The target was a DUF4177 domain-containing protein from Mycoplasmatota, and the sequence used may be only one domain of it. The site lay mainly along its β-strands, which offer hydrophobic side chains, charged neighbours and backbone groups available for hydrogen bonding.

Target sequence: MIMYKTEIIKGVKDTKLRSEKLAELINDQAKNGWDFESAIHAHKYDVIAIFKENPSYKLNQDINKGIKKVTSKFNKVVDAINSKE

Starting antibody Fv: VH: DVQLQESGPSLVKPSQTLSLTCSVTGDPITNSFNSWIRKFPGNRLEYMGFVLPGGRPIYNPSLKSRISITRDTSKNQYYLDLNSVTTEDTATYYCANGFLEYWGQGTLVTVSA VL: DIVLTQSPATLSVTPGNSVSLSCRASQSVEDNLHWYQQKSHESPRLLIKYSSSLESGIPSRFSGSGSGTDFTLSINSVETEDFGMYFCQQNYLSPGTFGGGTKLEIK

In silico complex, binder last:
Amino acid sequence: MIMYKTEIIKGVKDTKLRSEKLAELINDQAKNGWDFESAIHAHKYDVIAIFKENPSYKLNQDINKGIKKVTSKFNKVVDAINSKE
Amino acid sequence: DVQLQESGPSLVKPSQTLSLTCSVTGDPITNSFNSWIRKFPGNRLEYMGFVLPGGRPIYNPSLKSRISITRDTSKNQYYLDLNSVTTEDTATYYCANGFLEYWGQGTLVTVSA
Amino acid sequence: DIVLTQSPATLSVTPGNSVSLSCRASQSVEDNLHWYQQKSHESPRLLIKYSSSLESGIPSRFSGSGSGTDFTLSINSVETEDFGMYFCQQNYLSPGTFGGGTKLEIK
Repeated sequence: MIMYKTEIIKGVKDTKLRSEKLAELINDQAKNGWDFESAIHAHKYDVIAIFKENPSYKLNQDINKGIKKVTSKFNKVVDAINSKE
Repeated sequence: DVQLQESGPSLVKPSQTLSLTCSVTGDPITNSFNSWIRKFPGNRLEYMGFVLPGGRPIYNPSLKSRISITRDTSKNQYYLDLNSVTTEDTATYYCANGFLEYWGQGTLVTVSA
Repeated sequence: DIVLTQSPATLSVTPGNSVSLSCRASQSVEDNLHWYQQKSHESPRLLIKYSSSLESGIPSRFSGSGSGTDFTLSINSVETEDFGMYFCQQNYLSPGTFGGGTKLEIK
């Protein structure tokens, strides 16, 4: 199931600065696995943006968690063996 | 200012389709997220779904097999169709615009034999 | 689904006194938590968006705070027009969900 979330840019009157902040938000969300879908102008100078979960990013995170879990179990076994000495 | 008004039947029989219209004035519906929300007896609110400015709907998964949200941009209206209703669908239905900044007055729909 | 739990269910207050309403999320919603007021026979009215941002036209006696899982709506010096239901709502993860509400009533 694909997840969605919203974010807001609050009270930026200057239209150029508002656009720059939206671009920053889009780039920051993309780094965390959230792809820009759409935005609307809200009351006065607010912008509300909706983001869609990137399935490829989520899959990569799940694979990485699995790798860390296996590595952690191996290290615990090694530590237990070594501590008997 | 944006104004919304729900219209449609107040009584629907079980197994039928509940169909409602939201009429919007003051701004094109293509400029906003257009939502349907319902309030059950006992004050429980449920976000049913919404349609993006581009026209793609996003539905509450609990309703996805029964719900359809569509629109007619030339009339500045959007619509709710909820299939196969039961008495548990009795609620006050609201349309809302933006991120729920503007709401219609609500319309009570009773599902009864 | 993210569950929002509001407490107390009912809050009795004498006009002029201040109150705080609680909303707790079942998992972090960051600051994506919004507050609505609904009076009898009226539609919900947005008060606070994104935890603390006061919606235009809402009296300054309303304020919001919190992030993550714990959120508070505060009303400083309650007025008679403030009595009614208050709901919290999240759009952090779909589907958006509402809290069960707090009824603010005259003591």

All structures and binding effects described here were computed, not measured. Heavy- and light-chain residues carry the prefixes H: and L:, and target residues carry none. Numbering is sequential along each chain and follows no antibody scheme. Each candidate was made from the best design so far, called the baseline, and compared with it.

The first candidate was L:Y50M/L:Y92D/L:L93K. In CDR-L2, L:Y50 had hydrogen-bonded to T6 and lain against E7, I8 and K10. In CDR-L3, L:Y92 had grazed Y4 and K5, and L:L93 had rested on M3 and W34. With these mutations, the binder likely ranked far below the baseline. No reliable pose emerged, but losing a broad aromatic contact and placing a charge against hydrophobic residues were both plausible costs.

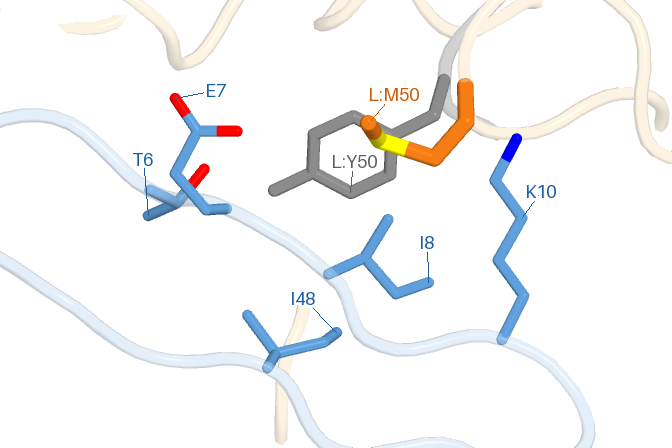
L:Y50M near T6, E7, I8 and K10, with the old side chain gray, the new one orange and target residues blue. Each close-up shows one of several predicted models, with close polar atoms joined by dashes; the text counts only contacts that most of the models share.

In H:S32D/L:K49Q, the serine had only brushed I40, while the framework lysine had touched I8 and formed a salt bridge with D46. Once both mutations were made, predicted binding was looser. The model gave no dependable placement. Glutamine cannot keep a salt bridge, and aspartate may have been unwelcome beside I40.

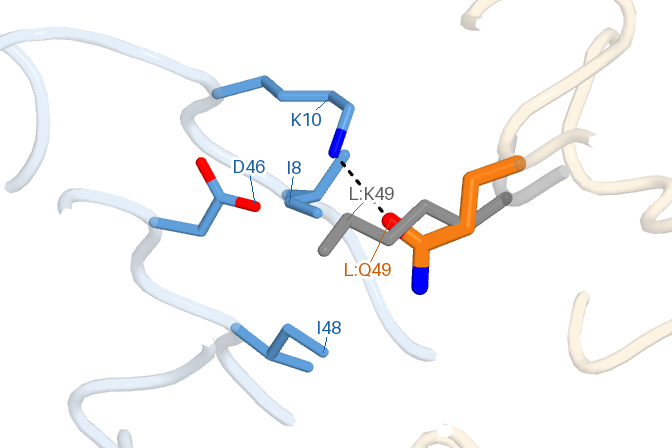
L:K49Q beside I8, K10, D46 and I48.

H:Y102I/L:N91D/L:S94H changed a tyrosine that skimmed H43 and two residues paired with the target's backbone, L:N91 at T6 and L:S94 at Y4. The binder carrying them was predicted to fall far short of the baseline. Its contacts could not be established, though a new charge and a rigid ring may have disturbed the backbone pairing.

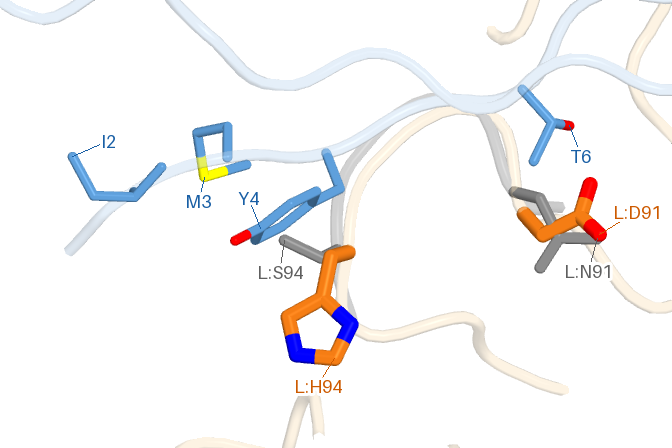
L:S94H and L:N91D with M3, Y4 and T6.

Next came H:F33I/H:G98D/L:K49I. H:F33 had covered I40 and I50, H:G98 had just reached I40, and L:K49 had met I8 and D46. With this set, the binder probably ranked below the baseline. No pose was trustworthy, but less aromatic cover and an added carboxylate would seem a poor match for an isoleucine-rich surface.

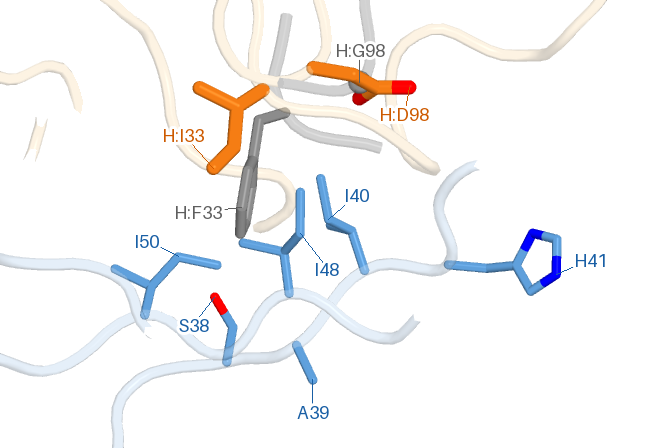
H:F33I and H:G98D near I40, I48 and I50.

L:S53G/L:N91D/L:S94N removed a serine side chain lying against K10 and altered the backbone partners of T6 and Y4. Once these were in place, modelled binding was much weaker, and the pose was uncertain. L:N91D had now appeared in two large losses, but both also changed L:S94, so the effects could not be separated.

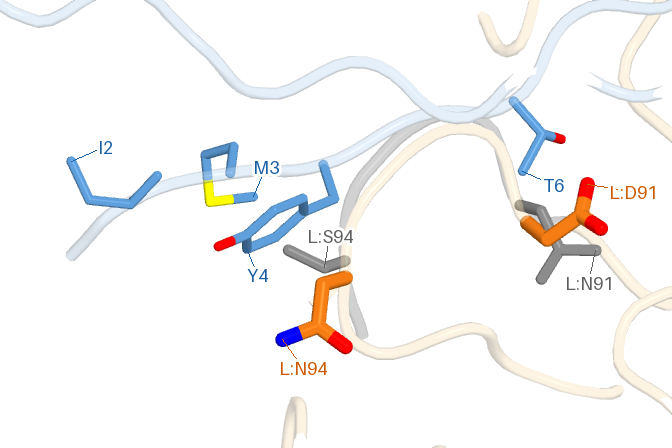
L:S94N and L:N91D alongside M3, Y4 and T6.

L:Y50F/L:N91F/L:Y92P replaced two residues hydrogen-bonded to T6 and the tyrosine grazing Y4 and K5. This candidate was predicted to underperform the baseline by a wide margin. Without a credible pose, the missing hydroxyl, the added bulk and proline's constraint on the loop all remained possible causes.

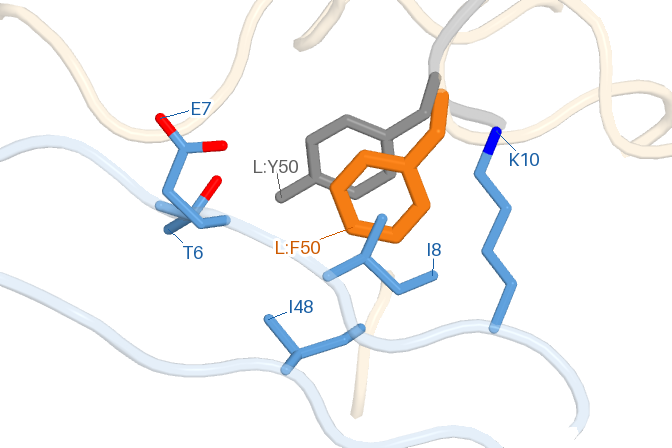
L:Y50F among T6, E7, I8 and K10.

H:I58L/L:S94L changed two residues touching Y4, the serine also hydrogen-bonding to its backbone. With this pair, the binder likely ranked above the baseline, and it became the new one. Both leucines contacted Y4. L:L94 gave up the serine's side-chain hydrogen bond but kept the backbone pairing and reached T6, while L:Y92 gained contact with K5 and a backbone bond to T6. A better-seated CDR-L3 may have outweighed losses elsewhere, including the L:K49 salt bridge to D46.

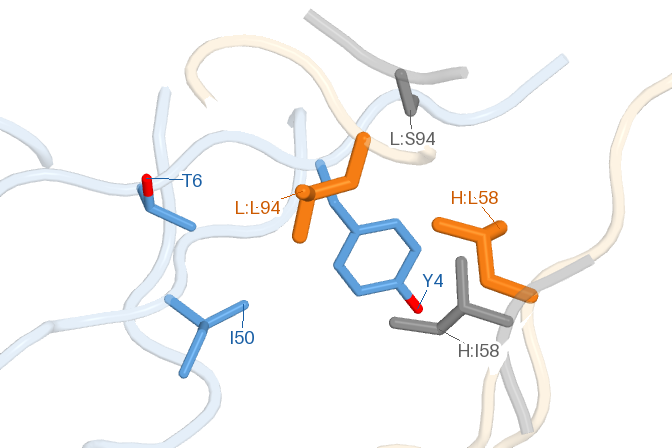
L:S94L and H:I58L with Y4, T6 and I50.

In H:P53T/H:F99A, the proline had rested on I40 and the phenylalanine on I40, A42 and I48. Once both were replaced, the binder was expected to bind about as before, and the baseline was kept. H:T53 hydrogen-bonded to S38, H:A99 touched H43, and H:F33 spread onto S38 and A39. These gains may have offset the lost ring.

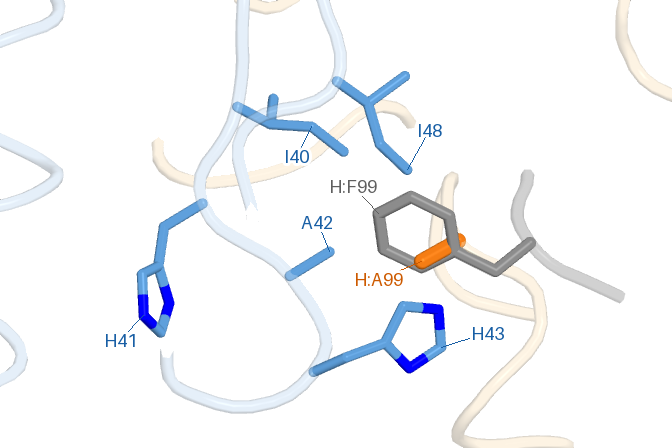
H:F99A near I40, A42, H43 and I48.

H:F99M/L:Y92P changed the same phenylalanine and the tyrosine now lying on K5 and paired with T6. The resulting binder fell far behind the baseline in predicted binding and had no settled pose. Since H:F99 had tolerated alanine in the preceding pair, distortion of CDR-L3 by proline was the likelier cause.

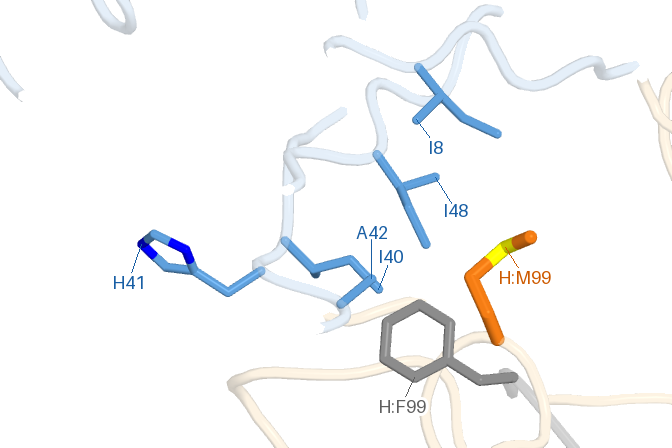
H:F99M beside I8, I40, A42 and I48.

In H:R56K/L:L93Y, the arginine had hydrogen-bonded to Y4, leaned on it and formed a salt bridge with E37, close to the like charge of K52. The leucine had touched M3. With these mutations, the binder likely outranked the baseline, and both were carried forward. H:K56 kept the Y4 hydrogen bond but lacked the salt bridge in this model, while L:Y93 spanned M3, K5 and W34. The tyrosine's wider reach offered the readier explanation, although it was not tested alone.

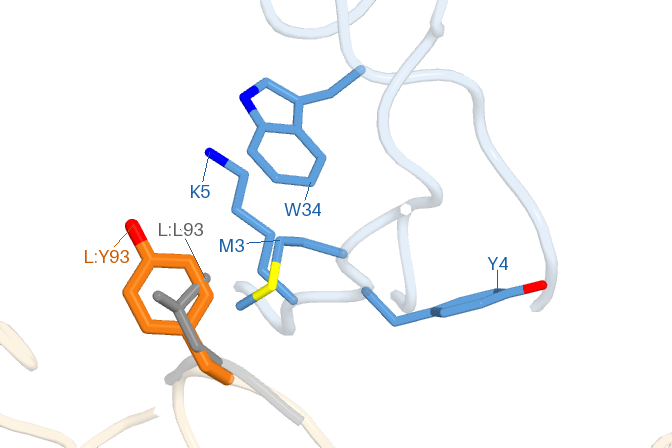
L:L93Y with M3, Y4, K5 and W34.

L:Y92S/L:Y93F altered adjacent tyrosines. The first had contacted K5, paired with T6 and hydrogen-bonded to E7, and the second had covered M3, K5 and W34. Once they were exchanged, computed binding was far looser. No pose could be trusted. Serine probably could not reach K5 and E7 as tyrosine had, though the L:Y93 hydroxyl may also have mattered.

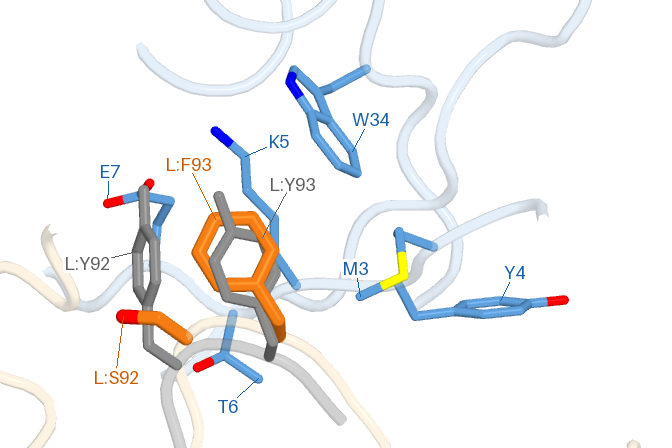
L:Y93F and L:Y92S near M3, K5, T6, E7 and W34.

L:Y50R/L:Y92L/L:Y93G replaced those same tyrosines and another resting on I8 and K10. This binder was predicted to perform far worse than the baseline, and its position on the target was unresolved. Stripping the rings probably cost much of the light chain's contact surface, and arginine may have been repelled by K10.

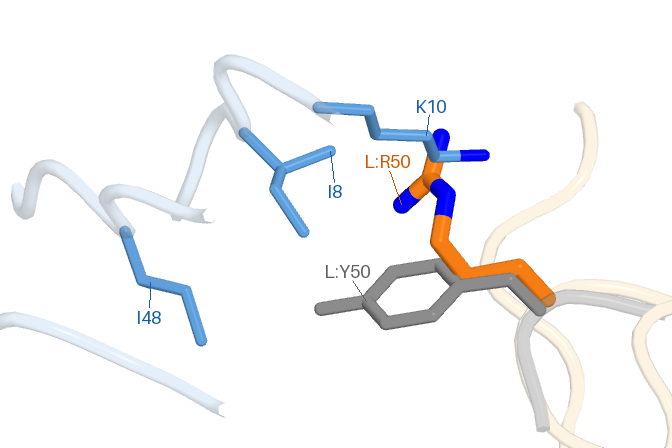
L:Y50R beside I8, K10 and I48.

In H:N31S/L:Y93N, the asparagine had been at the fringe of I40, and the tyrosine had lain across M3, K5 and W34. With both changed, the binder likely ranked far below the baseline. H:S31 stayed peripheral, L:N93 retained only M3, and L:D31 lost a salt bridge to K10. H:P53 and H:F99 also came off I40. The result was consistent with a need for a large side chain at L:93.

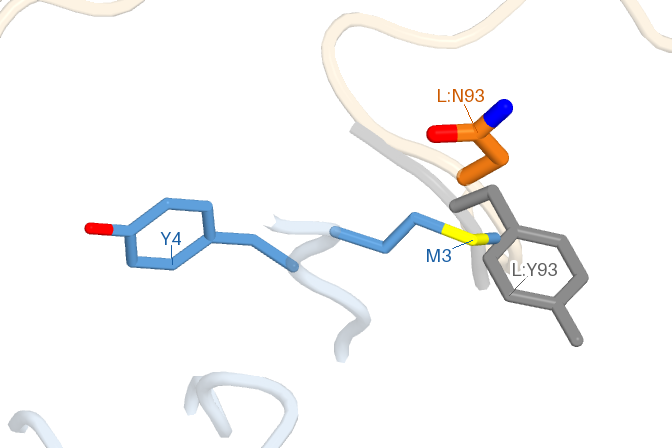
L:Y93N with M3 and Y4.

H:P53T/H:G98F/H:F99A changed a proline on I40, a glycine with no steady contact and a phenylalanine on I40 and I48. Once these were introduced, predicted binding was tighter, and the candidate became the baseline. H:F98 lay against T6, I48 and I50, while H:T53 and H:A99 made only glancing contacts. Those two mutations had been about neutral on an earlier baseline, which suggested that the gain came from a ring better placed on the hydrophobic patch.

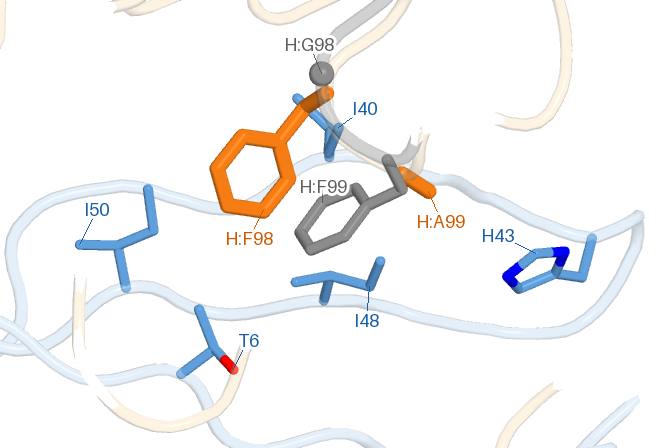
H:G98F and H:F99A near T6, I40, I48 and I50.

In L:K49S/L:N91L/L:Y92N, the lysine had by then only skimmed H43, the asparagine had bonded to T6 through its backbone, and the tyrosine had engaged K5, T6 and E7. The binder carrying this set was predicted to underperform the baseline. L:S49 remained marginal and the backbone bonds survived, but L:N92 lost K5 and E7. Backbone pairing alone apparently did not replace the tyrosine's contribution.

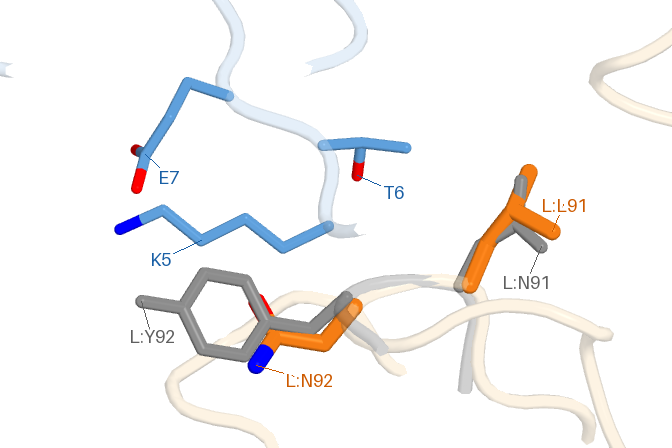
L:Y92N and L:N91L alongside K5, T6 and E7.

H:F50R/H:F98I/L:Y50W replaced three aromatics. H:F50 had touched I50, H:F98 had covered T6, I48 and I50, and L:Y50 had met I8 and K10. With these mutations, the binder likely ranked far beneath the baseline. Neither new heavy-chain residue held a steady contact, while L:W50 lay over T6, E7 and I8. Uncovering the hydrophobic patch probably cost more than tryptophan could return.

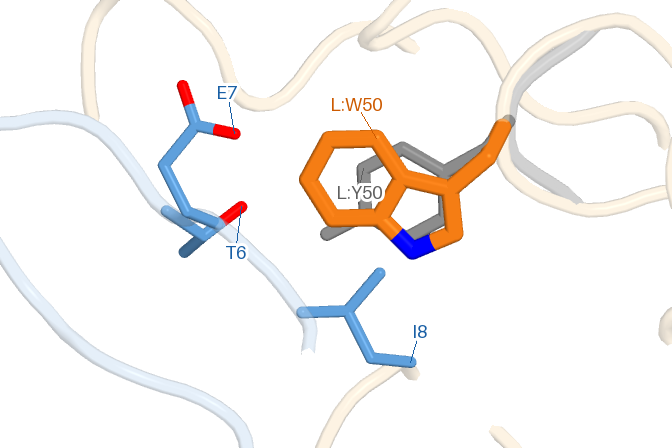
L:Y50W with T6, E7 and I8.

In H:N34W/H:L58I/L:E30R, the asparagine had made no steady contact, the leucine had touched Y4, and the glutamate had sat near the like-charged E7. Once all three were in place, modelled binding was tighter, and they were carried forward. L:R30 formed a salt bridge with E7, the restored H:I58 still met Y4, and H:T53 gained a hydrogen bond to S38. Turning repulsion into attraction was the most plausible reason. H:W34 had no steady target contact to explain any effect of its own.

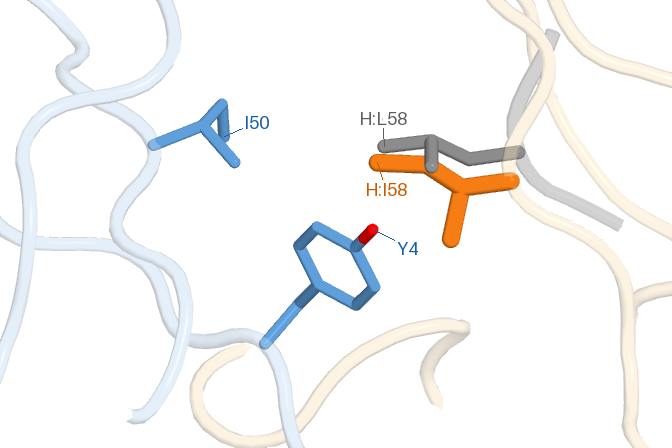
H:L58I beside Y4 and I50.

H:F98L/L:Y92W changed the ring on I48 and I50 and the tyrosine engaging K5, T6 and E7. This candidate was predicted to trail the baseline by a large margin. H:L98 only brushed T6 and I48, while L:W92 kept the backbone pairing and touched K5 and E7 but lost the E7 hydrogen bond. Either the thinner hydrophobic contact or the missing hydroxyl could have contributed.

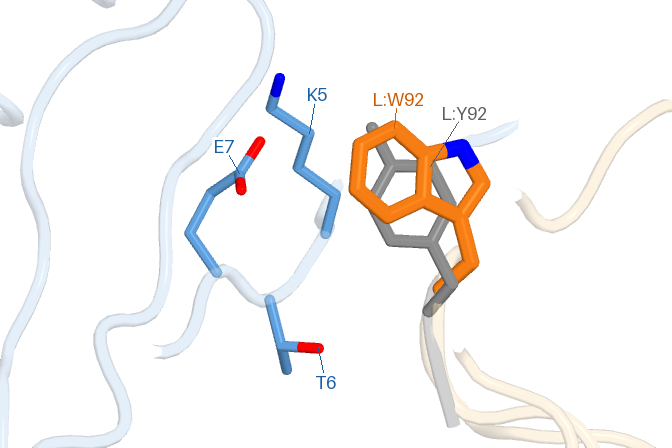
L:Y92W near K5, T6 and E7.

The best design overall was the one completed by H:N34W/H:L58I/L:E30R. It differed from the start by H:N34W/H:P53T/H:R56K/H:G98F/H:F99A and L:E30R/L:L93Y/L:S94L, ranked far above it in predicted binding, and had a confidently modelled interface.

Final sequence: VH: DVQLQESGPSLVKPSQTLSLTCSVTGDPITNSFWSWIRKFPGNRLEYMGFVLTGGKPIYNPSLKSRISITRDTSKNQYYLDLNSVTTEDTATYYCANFALEYWGQGTLVTVSA VL: DIVLTQSPATLSVTPGNSVSLSCRASQSVRDNLHWYQQKSHESPRLLIKYSSSLESGIPSRFSGSGSGTDFTLSINSVETEDFGMYFCQQNYYLPGTFGGGTKLEIK

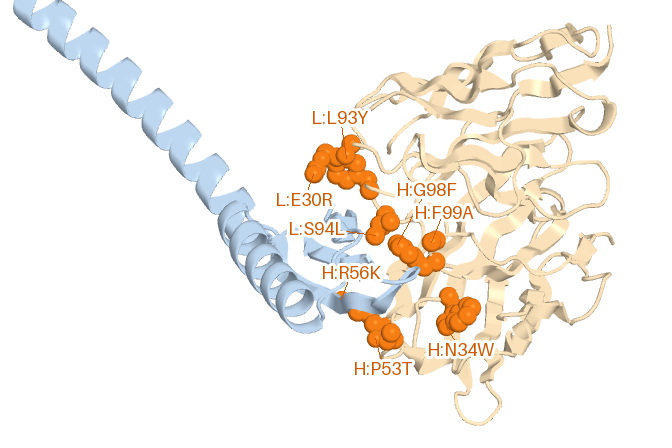
The final complex, with the target pale blue, the binder pale orange and side chains that differ from the start as orange spheres.

Taken together, the predictions favored a CDR-L3 whose backbone paired with Y4 and T6 and whose side chains covered that strand. This meant tyrosine at L:92 to reach K5 and E7, tyrosine at L:93 over M3, and leucine at L:94 against Y4, K5, T6 and I50. They also favored aromatic cover for the target's isoleucines, with H:F33 on I40 and I50, H:F98 on I48 and I50, and L:Y50 on I8. Alanine sufficed at H:99 alongside H:T53, which hydrogen-bonded to S38. Around this core, the final model matched opposite charges, pairing L:R30 with E7, L:D31 with K10 and H:K56 with E37.

Because every candidate combined mutations, preferences at single positions remained inferences. Within that limit, the predictions argued against an acidic residue facing E7, aspartate at L:91, charged or small side chains at L:93, and giving up the ring at H:98. Every candidate that replaced L:Y50 or L:Y92, even with another aromatic, was predicted to bind less well.